Biochemist: The target is a proteinase inhibitor I42 chagasin domain-containing protein from Bacillaceae: MFYYFSIPQEQPIPTVTTSAGLSLPVTEGSYCWKGPRSAECVDKVFTDPIEMGKQYEPTKVAPNQKVSVRFGQAPPQEMIIEQWVEDGYVKGIDFERDEVTAPTEKGLYFYYIKAQWKEGDGHYAFALEVK

The starting antibody Fv, numbered sequentially along each chain, is: VH: QVQLKESGPGLVQPSQTLSLTCTVSGFPPTRGRVNWVRQATGRGLEWMGGVQTSGFSYYNSALKSRLTITRDTSKSQVFLKMHSLQSEDTATYYCARVKEIFGLTSDIMDAWGQGTTVTVSS VL: DIQMTQSPASLSASLGETVTIECRASEDILKRLAWYQQKPGKSPQLLIYNNNDLATGVPSRFSGSGSGTQYSLKINSLQSEDVASYFCQHQWFNKYTFGGGTKLELK

In silico complex, binder last:
Amino acid sequence: MFYYFSIPQEQPIPTVTTSAGLSLPVTEGSYCWKGPRSAECVDKVFTDPIEMGKQYEPTKVAPNQKVSVRFGQAPPQEMIIEQWVEDGYVKGIDFERDEVTAPTEKGLYFYYIKAQWKEGDGHYAFALEVK
Amino acid sequence: QVQLKESGPGLVQPSQTLSLTCTVSGFPPTRGRVNWVRQATGRGLEWMGGVQTSGFSYYNSALKSRLTITRDTSKSQVFLKMHSLQSEDTATYYCARVKEIFGLTSDIMDAWGQGTTVTVSS
Amino acid sequence: DIQMTQSPASLSASLGETVTIECRASEDILKRLAWYQQKPGKSPQLLIYNNNDLATGVPSRFSGSGSGTQYSLKINSLQSEDVASYFCQHQWFNKYTFGGGTKLELK
Repeated sequence: MFYYFSIPQEQPIPTVTTSAGLSLPVTEGSYCWKGPRSAECVDKVFTDPIEMGKQYEPTKVAPNQKVSVRFGQAPPQEMIIEQWVEDGYVKGIDFERDEVTAPTEKGLYFYYIKAQWKEGDGHYAFALEVK
Repeated sequence: QVQLKESGPGLVQPSQTLSLTCTVSGFPPTRGRVNWVRQATGRGLEWMGGVQTSGFSYYNSALKSRLTITRDTSKSQVFLKMHSLQSEDTATYYCARVKEIFGLTSDIMDAWGQGTTVTVSS
Repeated sequence: DIQMTQSPASLSASLGETVTIECRASEDILKRLAWYQQKPGKSPQLLIYNNNDLATGVPSRFSGSGSGTQYSLKINSLQSEDVASYFCQHQWFNKYTFGGGTKLELK
């Protein structure tokens, strides 16, 4: 008996890269995961997604620059991406072909990702600065 | 202080469309979530669906084909529209705030409306 | 999809007694379970979340426990204001499932 891939022991963490090939730091939030040998939920408490995104320096990007969000061999069944702005509104982000398009207006933008697999779920954040 | 209030018709005919409104206050509608939960008389609670912070909605799979949940953030209102009503849709309908505590693996429904009773006549 | 089975469906107990309400999941839910209290004629209210964390204002005589597929709500030293229906609830991503409920009455 063989798998066409191994079920990850821990929840997948996305690789986030700019169209220029720069990898972004990603803050890992809370998750639940049913791995091959064990199952667990891990709580990681933050005030909001902006605090999550501030764990690392924002990545500088150009207006309209593409940012790839990939889980490699373990794509989620469902995913929600929200754009958070300091003292602003929360905006749902259309996600197509593993990509997010950076805004046209200069500023700081915090992205909050909620993803679901058959095996569990995960929450993530990263920050962009549009220059 | 979070408040939610359901409003809509109390009596509807079979096969018609139900339209309910949840009016909310005490939290920014663009930073919270609202669920709809119903309860037939003397029965348990059934989650129907809800609107996310993103503005997208999720539904109970059993109701998805006839249920639409939307919001108007400028009026602090969340709407439920359900087609093809039948007698088993007679219930008290609640809206509830989902408080997302960032860092917990489970969200909580920590504030509920008083409910509105909908009877689907025979 | 995950099913939640609650037992008993109804329960009678005397003041001061300890009662236990059971909730069984069709698969391991990793302690992602909440309990709601619904007093007669009122809306549900959150009682316990994350299996064993008390909601604000909930007396310490309430406690939650369990793991895997088996969970319990315990009420120590039953008070008259505890007459209510109790519902367990599981959440996965943005979807919610309730148990069938347990109606608690005084003898």

Where does it sit?

Structural biologist: The heavy chain meets target Trp84, Val90, Tyr112 and Lys114, plus the loop around Phe46. The light chain covers strands carrying target Cys32, Lys34, Ile80 and Gln116. All structures and outcomes here come from computation, with no assay behind them.

Biochemist: Do light p.Arg32Gly and p.Phe93Tyr make it a weaker binder?

Structural biologist: Yes, weaker in the prediction. Light Arg32 gives up its salt bridge to target Asp121 and its packing on Cys32 and Cys41. Light Phe93 spans target Glu78, Ile80, Lys114, Ala115 and Gln116, whereas tyrosine keeps only Gln116. Either loss could matter.

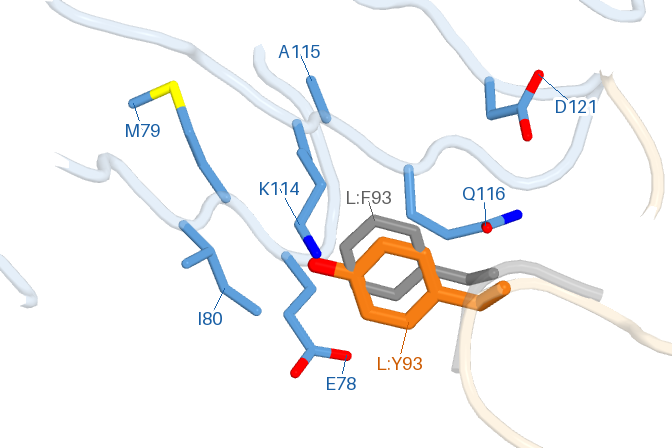
Light p.Phe93Tyr near target Ile80, Lys114 and Gln116, with the old side chain gray, the new one orange and target residues blue. In every panel, a dashed line is a polar contact in that particular model; some don't hold up in repeat predictions, and the text doesn't count them.

Biochemist: Before I order heavy p.Tyr58Phe, p.Phe102Tyr and p.Gly103Ser with light p.Leu30Met, do they hurt binding?

Structural biologist: No, they are predicted to help, and this becomes the running best. Heavy Phe58 still rests on target Ile80. In CDR-H3, Tyr102 keeps the packing around target Pro49, Trp84 and Tyr112 and adds Thr47. Backbone hydrogen bonds rearrange, with heavy Tyr102 and Ser103 both reaching target Ser30. Flexible light Met30 adds target Cys32. No single edit can take the credit.

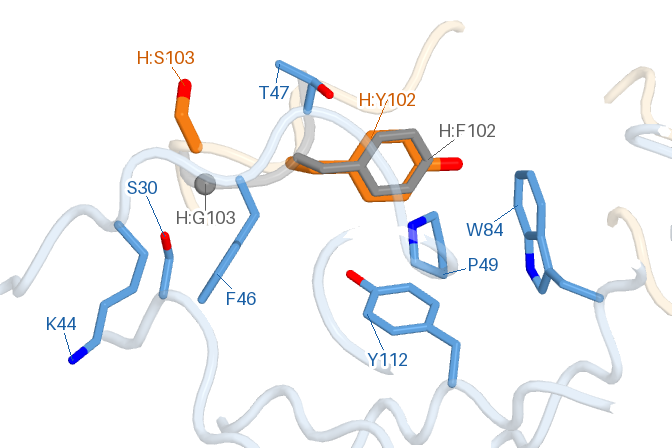
Heavy p.Phe102Tyr and p.Gly103Ser with target Ser30, Pro49, Trp84 and Tyr112.

Biochemist: Does the variant with heavy p.Glu100Met and light p.Arg32Tyr bind more tightly than the running best?

Structural biologist: No, predicted binding is far weaker. Heavy Glu100 pairs with target Lys114 and hydrogen-bonds to Tyr112, while light Arg32 pairs with target Asp121. Neutral replacements cannot form those salt bridges, a plausible cause, though the model finds no reliable placement.

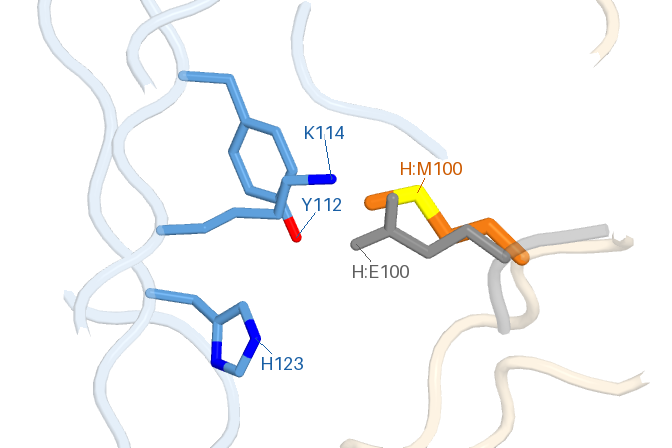
Heavy p.Glu100Met, laid onto the earlier pose, with target Tyr112 and Lys114.

Biochemist: Do heavy p.Arg33Gln, p.Gln52Tyr and p.Ser103Gln with light p.Arg32Ser weaken binding?

Structural biologist: Yes, greatly, by prediction. Heavy Arg33 and Gln52 lie near target Lys114, and heavy Ser103 bonds to Ser30. Removing a like charge sounds useful, but two side chains grow and light Arg32's salt bridge partner is left without it. The docking is too uncertain to assign blame.

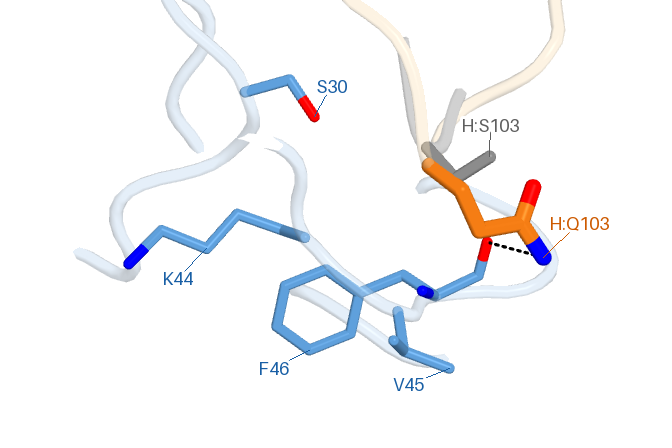
Heavy p.Ser103Gln near target Ser30, Lys44 and Phe46.

Biochemist: Before heavy p.Glu100Ile goes on the order sheet, does it hurt?

Structural biologist: Yes, modelled binding suffers badly. Isoleucine makes no lasting contact where glutamate holds target Tyr112 and Lys114. Heavy Asp107 picks up Lys114 without rescuing the design. This lone edit suggests that a carboxylate matters at precisely this spot.

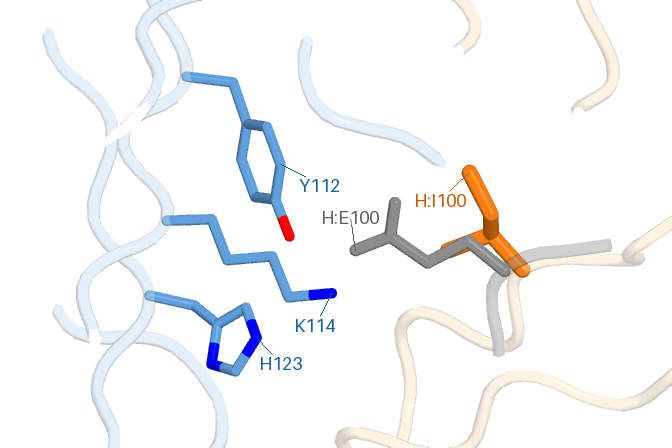
Heavy p.Glu100Ile with target Tyr112, Lys114 and His123.

Biochemist: Does heavy p.Ser54Gly bind more tightly than the running best?

Structural biologist: Yes, it is predicted to, and we carry it forward. In CDR-H2, serine presses on target Gly92, while glycine just grazes Glu82, Lys91 and Gly92. Heavy Arg31 also regains target Trp84. I infer that the loop settles more comfortably against this strand without a side chain.

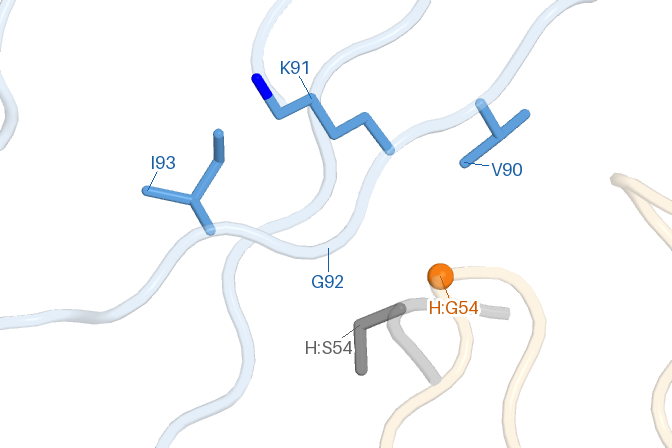
Heavy p.Ser54Gly beside target Val90 through Ile93.

Biochemist: Do heavy p.Arg31Val and p.Gly54Arg make a weaker binder?

Structural biologist: Yes, a much weaker one in the model. Heavy position 31 trades target Trp84 for Val90. Heavy Arg54 reaches target Ile80 and Gly92, bonds to the Ile93 backbone and pairs with Asp94. Those added contacts don't explain the drop; bulk there may displace the loop, or the shorter valine may be costly.

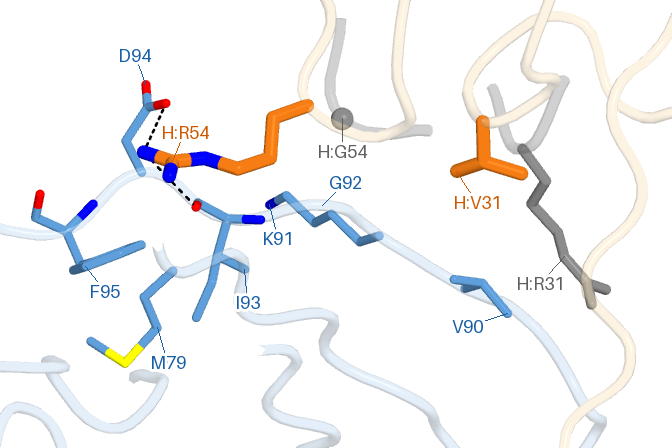
Heavy p.Gly54Arg and p.Arg31Val near target Val90, Gly92 and Asp94, with the old binder laid onto the new pose.

Biochemist: Before I order heavy p.Gly54Asp with p.Thr105Gly, does binding suffer?

Structural biologist: Yes, severely, according to the prediction. Aspartate puts charge beside target Glu82, and glycine removes the heavy Thr105 side chain that lies on target Ser30, Tyr31, Cys32 and His123. No dependable pose emerges to separate the effects.

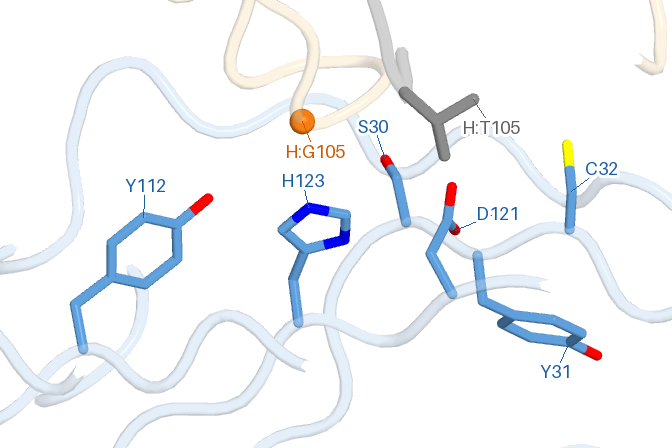
Heavy p.Thr105Gly with target Ser30, Tyr31, Cys32 and His123.

Biochemist: Does heavy p.Phe58Leu with light p.Phe93Leu bind more tightly?

Structural biologist: No, predicted binding is essentially unchanged, so the running best stands. Heavy Leu58 only brushes target Ile80, but light Leu93 retains most of phenylalanine's contacts and makes a backbone hydrogen bond to target Gln116. That patch apparently accepts a nonaromatic hydrophobe.

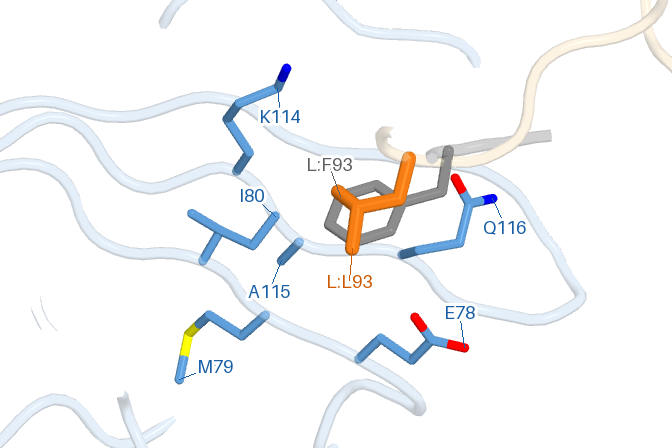
Light p.Phe93Leu with target Glu78, Ile80, Lys114 and Gln116.

Biochemist: Does heavy p.Gly54Asp alone weaken binding?

Structural biologist: Yes, the predicted loss is large. Aspartate sits against target Gly92, and heavy Ser103 loses a backbone bond to target Lys44. Repulsion from target Glu82 may contribute, but since glycine also beats neutral serine, limited room is the broader inference.

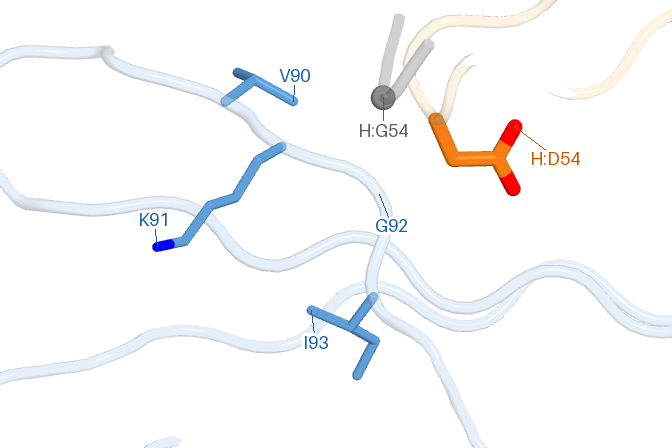
Heavy p.Gly54Asp beside target Val90, Lys91 and Gly92.

Biochemist: Before light p.Asp28Trp and p.Met30Gln go on order, do they hurt?

Structural biologist: Yes, binding is expected to suffer. Light Trp28 spreads over target Cys32, Trp33, Lys34 and Ala39, but the backbone bond to Lys34 disappears, as does light Glu27's salt bridge to it. Polar light Gln30 keeps only target Cys41 of methionine's patch. The new packing seemingly cannot repay those losses.

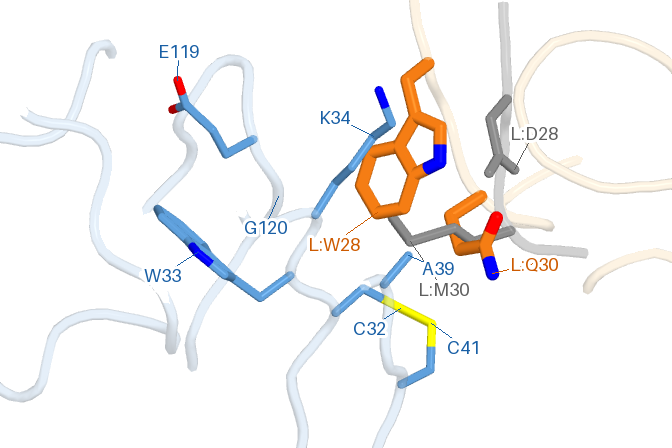
Light p.Asp28Trp and p.Met30Gln with target Cys32, Lys34, Ala39 and Cys41.

Biochemist: Do heavy p.Gly54Asn, p.Phe56Gln, p.Glu100Ser and p.Leu104Phe give tighter binding than the running best?

Structural biologist: No, far weaker by prediction, with no trustworthy pose. The edits alter heavy Phe56's packing on target Gly92 and Asp94, and heavy Leu104's on Asp43. They also replace heavy Gly54 and Glu100, both already sensitive to single edits, so several causes are plausible.

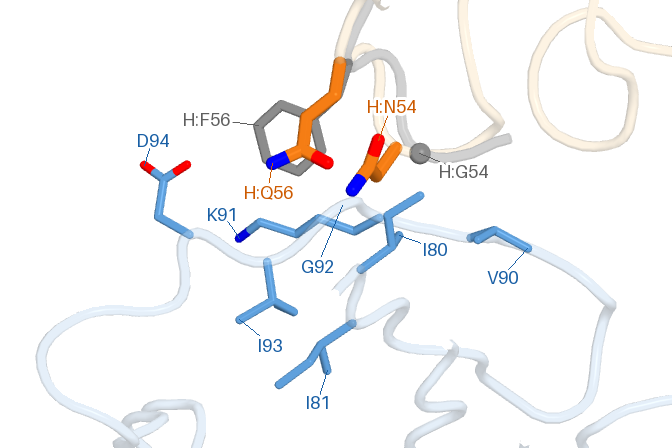
Heavy p.Gly54Asn and p.Phe56Gln, laid onto the earlier pose, near target Ile80, Gly92 and Asp94.

Biochemist: Do heavy p.Thr53Gly and p.Thr105Ala make it a weaker binder?

Structural biologist: No, a stronger one in the prediction, and both are kept. Heavy position 53 goes from packing on target Glu82 and Val90 to skimming them. Heavy Ala105 keeps target Ser30 and His123 but releases Tyr31 and Cys32. Shrinking contacts don't explain a gain; perhaps removing branched side chains eases the fit.

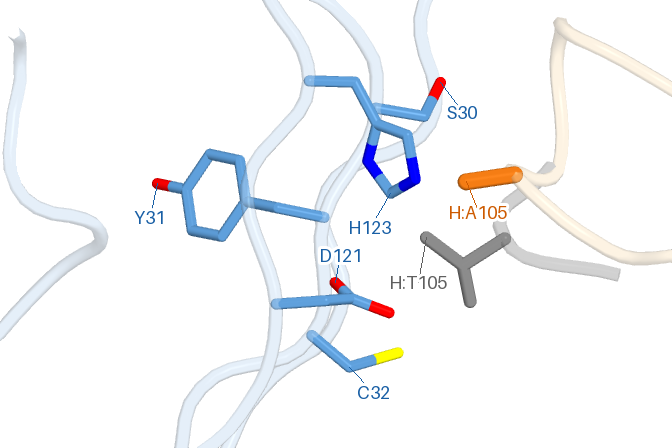
Heavy p.Thr105Ala with target Ser30, Tyr31, Cys32 and His123.

Biochemist: Before I order heavy p.Pro28Ser and p.Arg31Lys with light p.Asn52Lys and p.Trp92Asp, do they hurt?

Structural biologist: No, they are predicted to be about neutral, and none is kept. Heavy position 28 and light position 52 have no stable target contact either way. Heavy Lys31 lies on target Trp84 and Val90 like arginine, probably through its long aliphatic stem. Light Asp92 swaps packing on target Gln116 for a hydrogen bond.

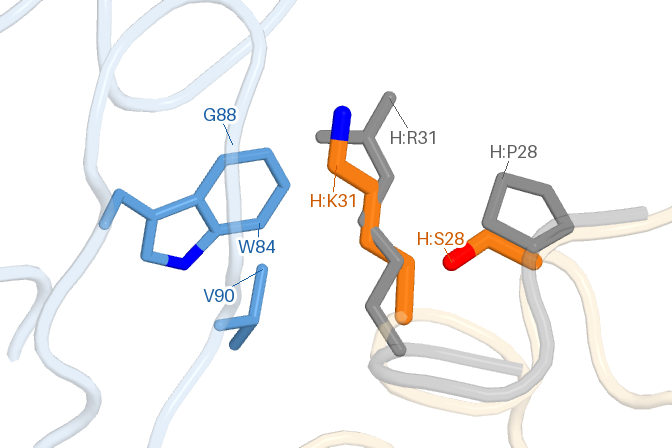
Heavy p.Arg31Lys and p.Pro28Ser, shown with target Trp84, Gly88 and Val90.

Biochemist: Does heavy p.Gln52Gly with light p.Asn94Glu bind more tightly?

Structural biologist: Yes, modelled binding tightens, making this the running best. Heavy position 52 gives up slight contact with target Ile80 and Lys114. Light position 94, which only grazed Ile80, now forms a salt bridge with Lys114, and heavy Phe56 gains Ile80. Glycine may make room for the new carboxylate, but neither edit is seen alone.

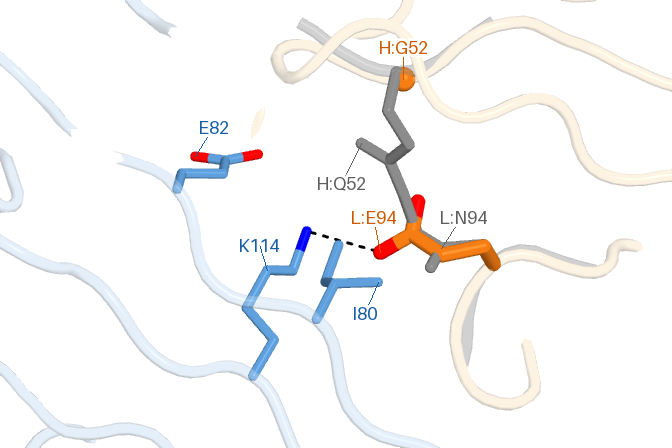
Light p.Asn94Glu and heavy p.Gln52Gly with target Ile80, Glu82 and Lys114.

Biochemist: Do light p.Arg32Ile and p.Phe93Asp weaken binding?

Structural biologist: Yes, sharply, in the prediction. Light Ile32 still touches target Cys32 but cannot pair with Asp121. Light Asp93 retains only target Gln116 from a broad footprint, and heavy Glu100 loses target Tyr112. An acid probably suits the surface beside target Ile80 and Glu78 poorly, although both edits could contribute.

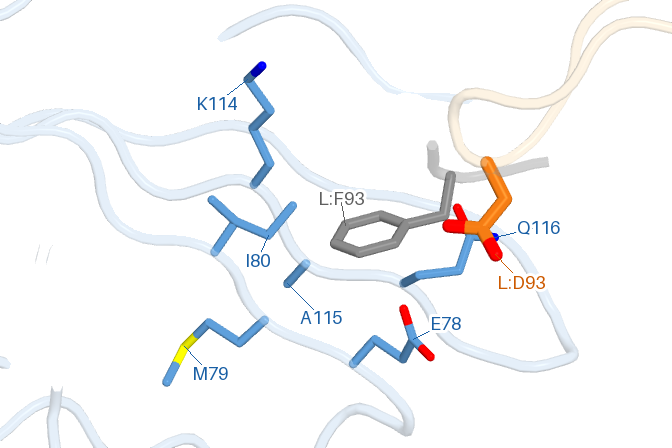
Light p.Phe93Asp with target Glu78, Ile80, Lys114 and Gln116.

Biochemist: Which design is best overall?

Structural biologist: The one completed by heavy p.Gln52Gly and light p.Asn94Glu, confidently modelled and predicted to bind far better than the start: VH: QVQLKESGPGLVQPSQTLSLTCTVSGFPPTRGRVNWVRQATGRGLEWMGGVGGGGFSFYNSALKSRLTITRDTSKSQVFLKMHSLQSEDTATYYCARVKEIYSLASDIMDAWGQGTTVTVSS VL: DIQMTQSPASLSASLGETVTIECRASEDIMKRLAWYQQKPGKSPQLLIYNNNDLATGVPSRFSGSGSGTQYSLKINSLQSEDVASYFCQHQWFEKYTFGGGTKLELK

It also carries heavy p.Thr53Gly, p.Ser54Gly, p.Tyr58Phe, p.Phe102Tyr, p.Gly103Ser and p.Thr105Ala, plus light p.Leu30Met.

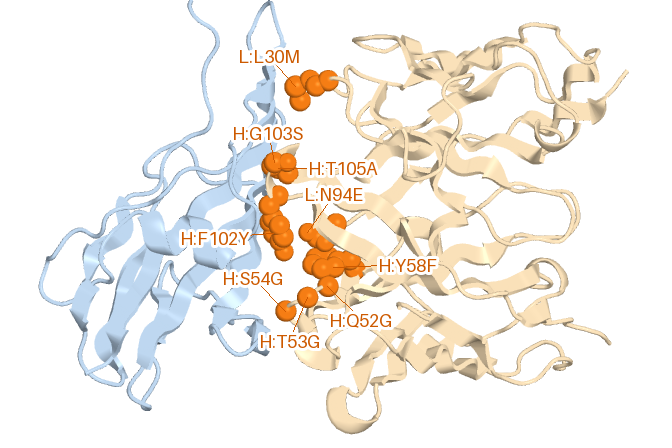
The final complex, with the target pale blue, the binder pale orange and side chains differing from the start as orange spheres.

Biochemist: So what does this target want?

Structural biologist: The predictions favor acids around target Lys114: heavy Glu100, which also bonds to Tyr112, and light Glu94. They favor light Arg32 opposite target Asp121, though it never changes alone, and light Glu27 and Asp28 beside target Lys34.

For packing, they favor an aromatic at heavy 102 against target Pro49, Trp84 and Tyr112, and arginine or lysine at heavy 31 over Trp84 and Val90. Methionine suits light 30 near target Cys32, and phenylalanine or leucine suits light 93 over Ile80.

Small residues fit heavy 52, 53 and 105, and glycine fits heavy 54, whose backbone finally hydrogen-bonds to target Gly92's. The predictions argue against bulk or charge at heavy 54, removing heavy Glu100's carboxylate, and variants that pair the loss of light Arg32 with a more polar light 93.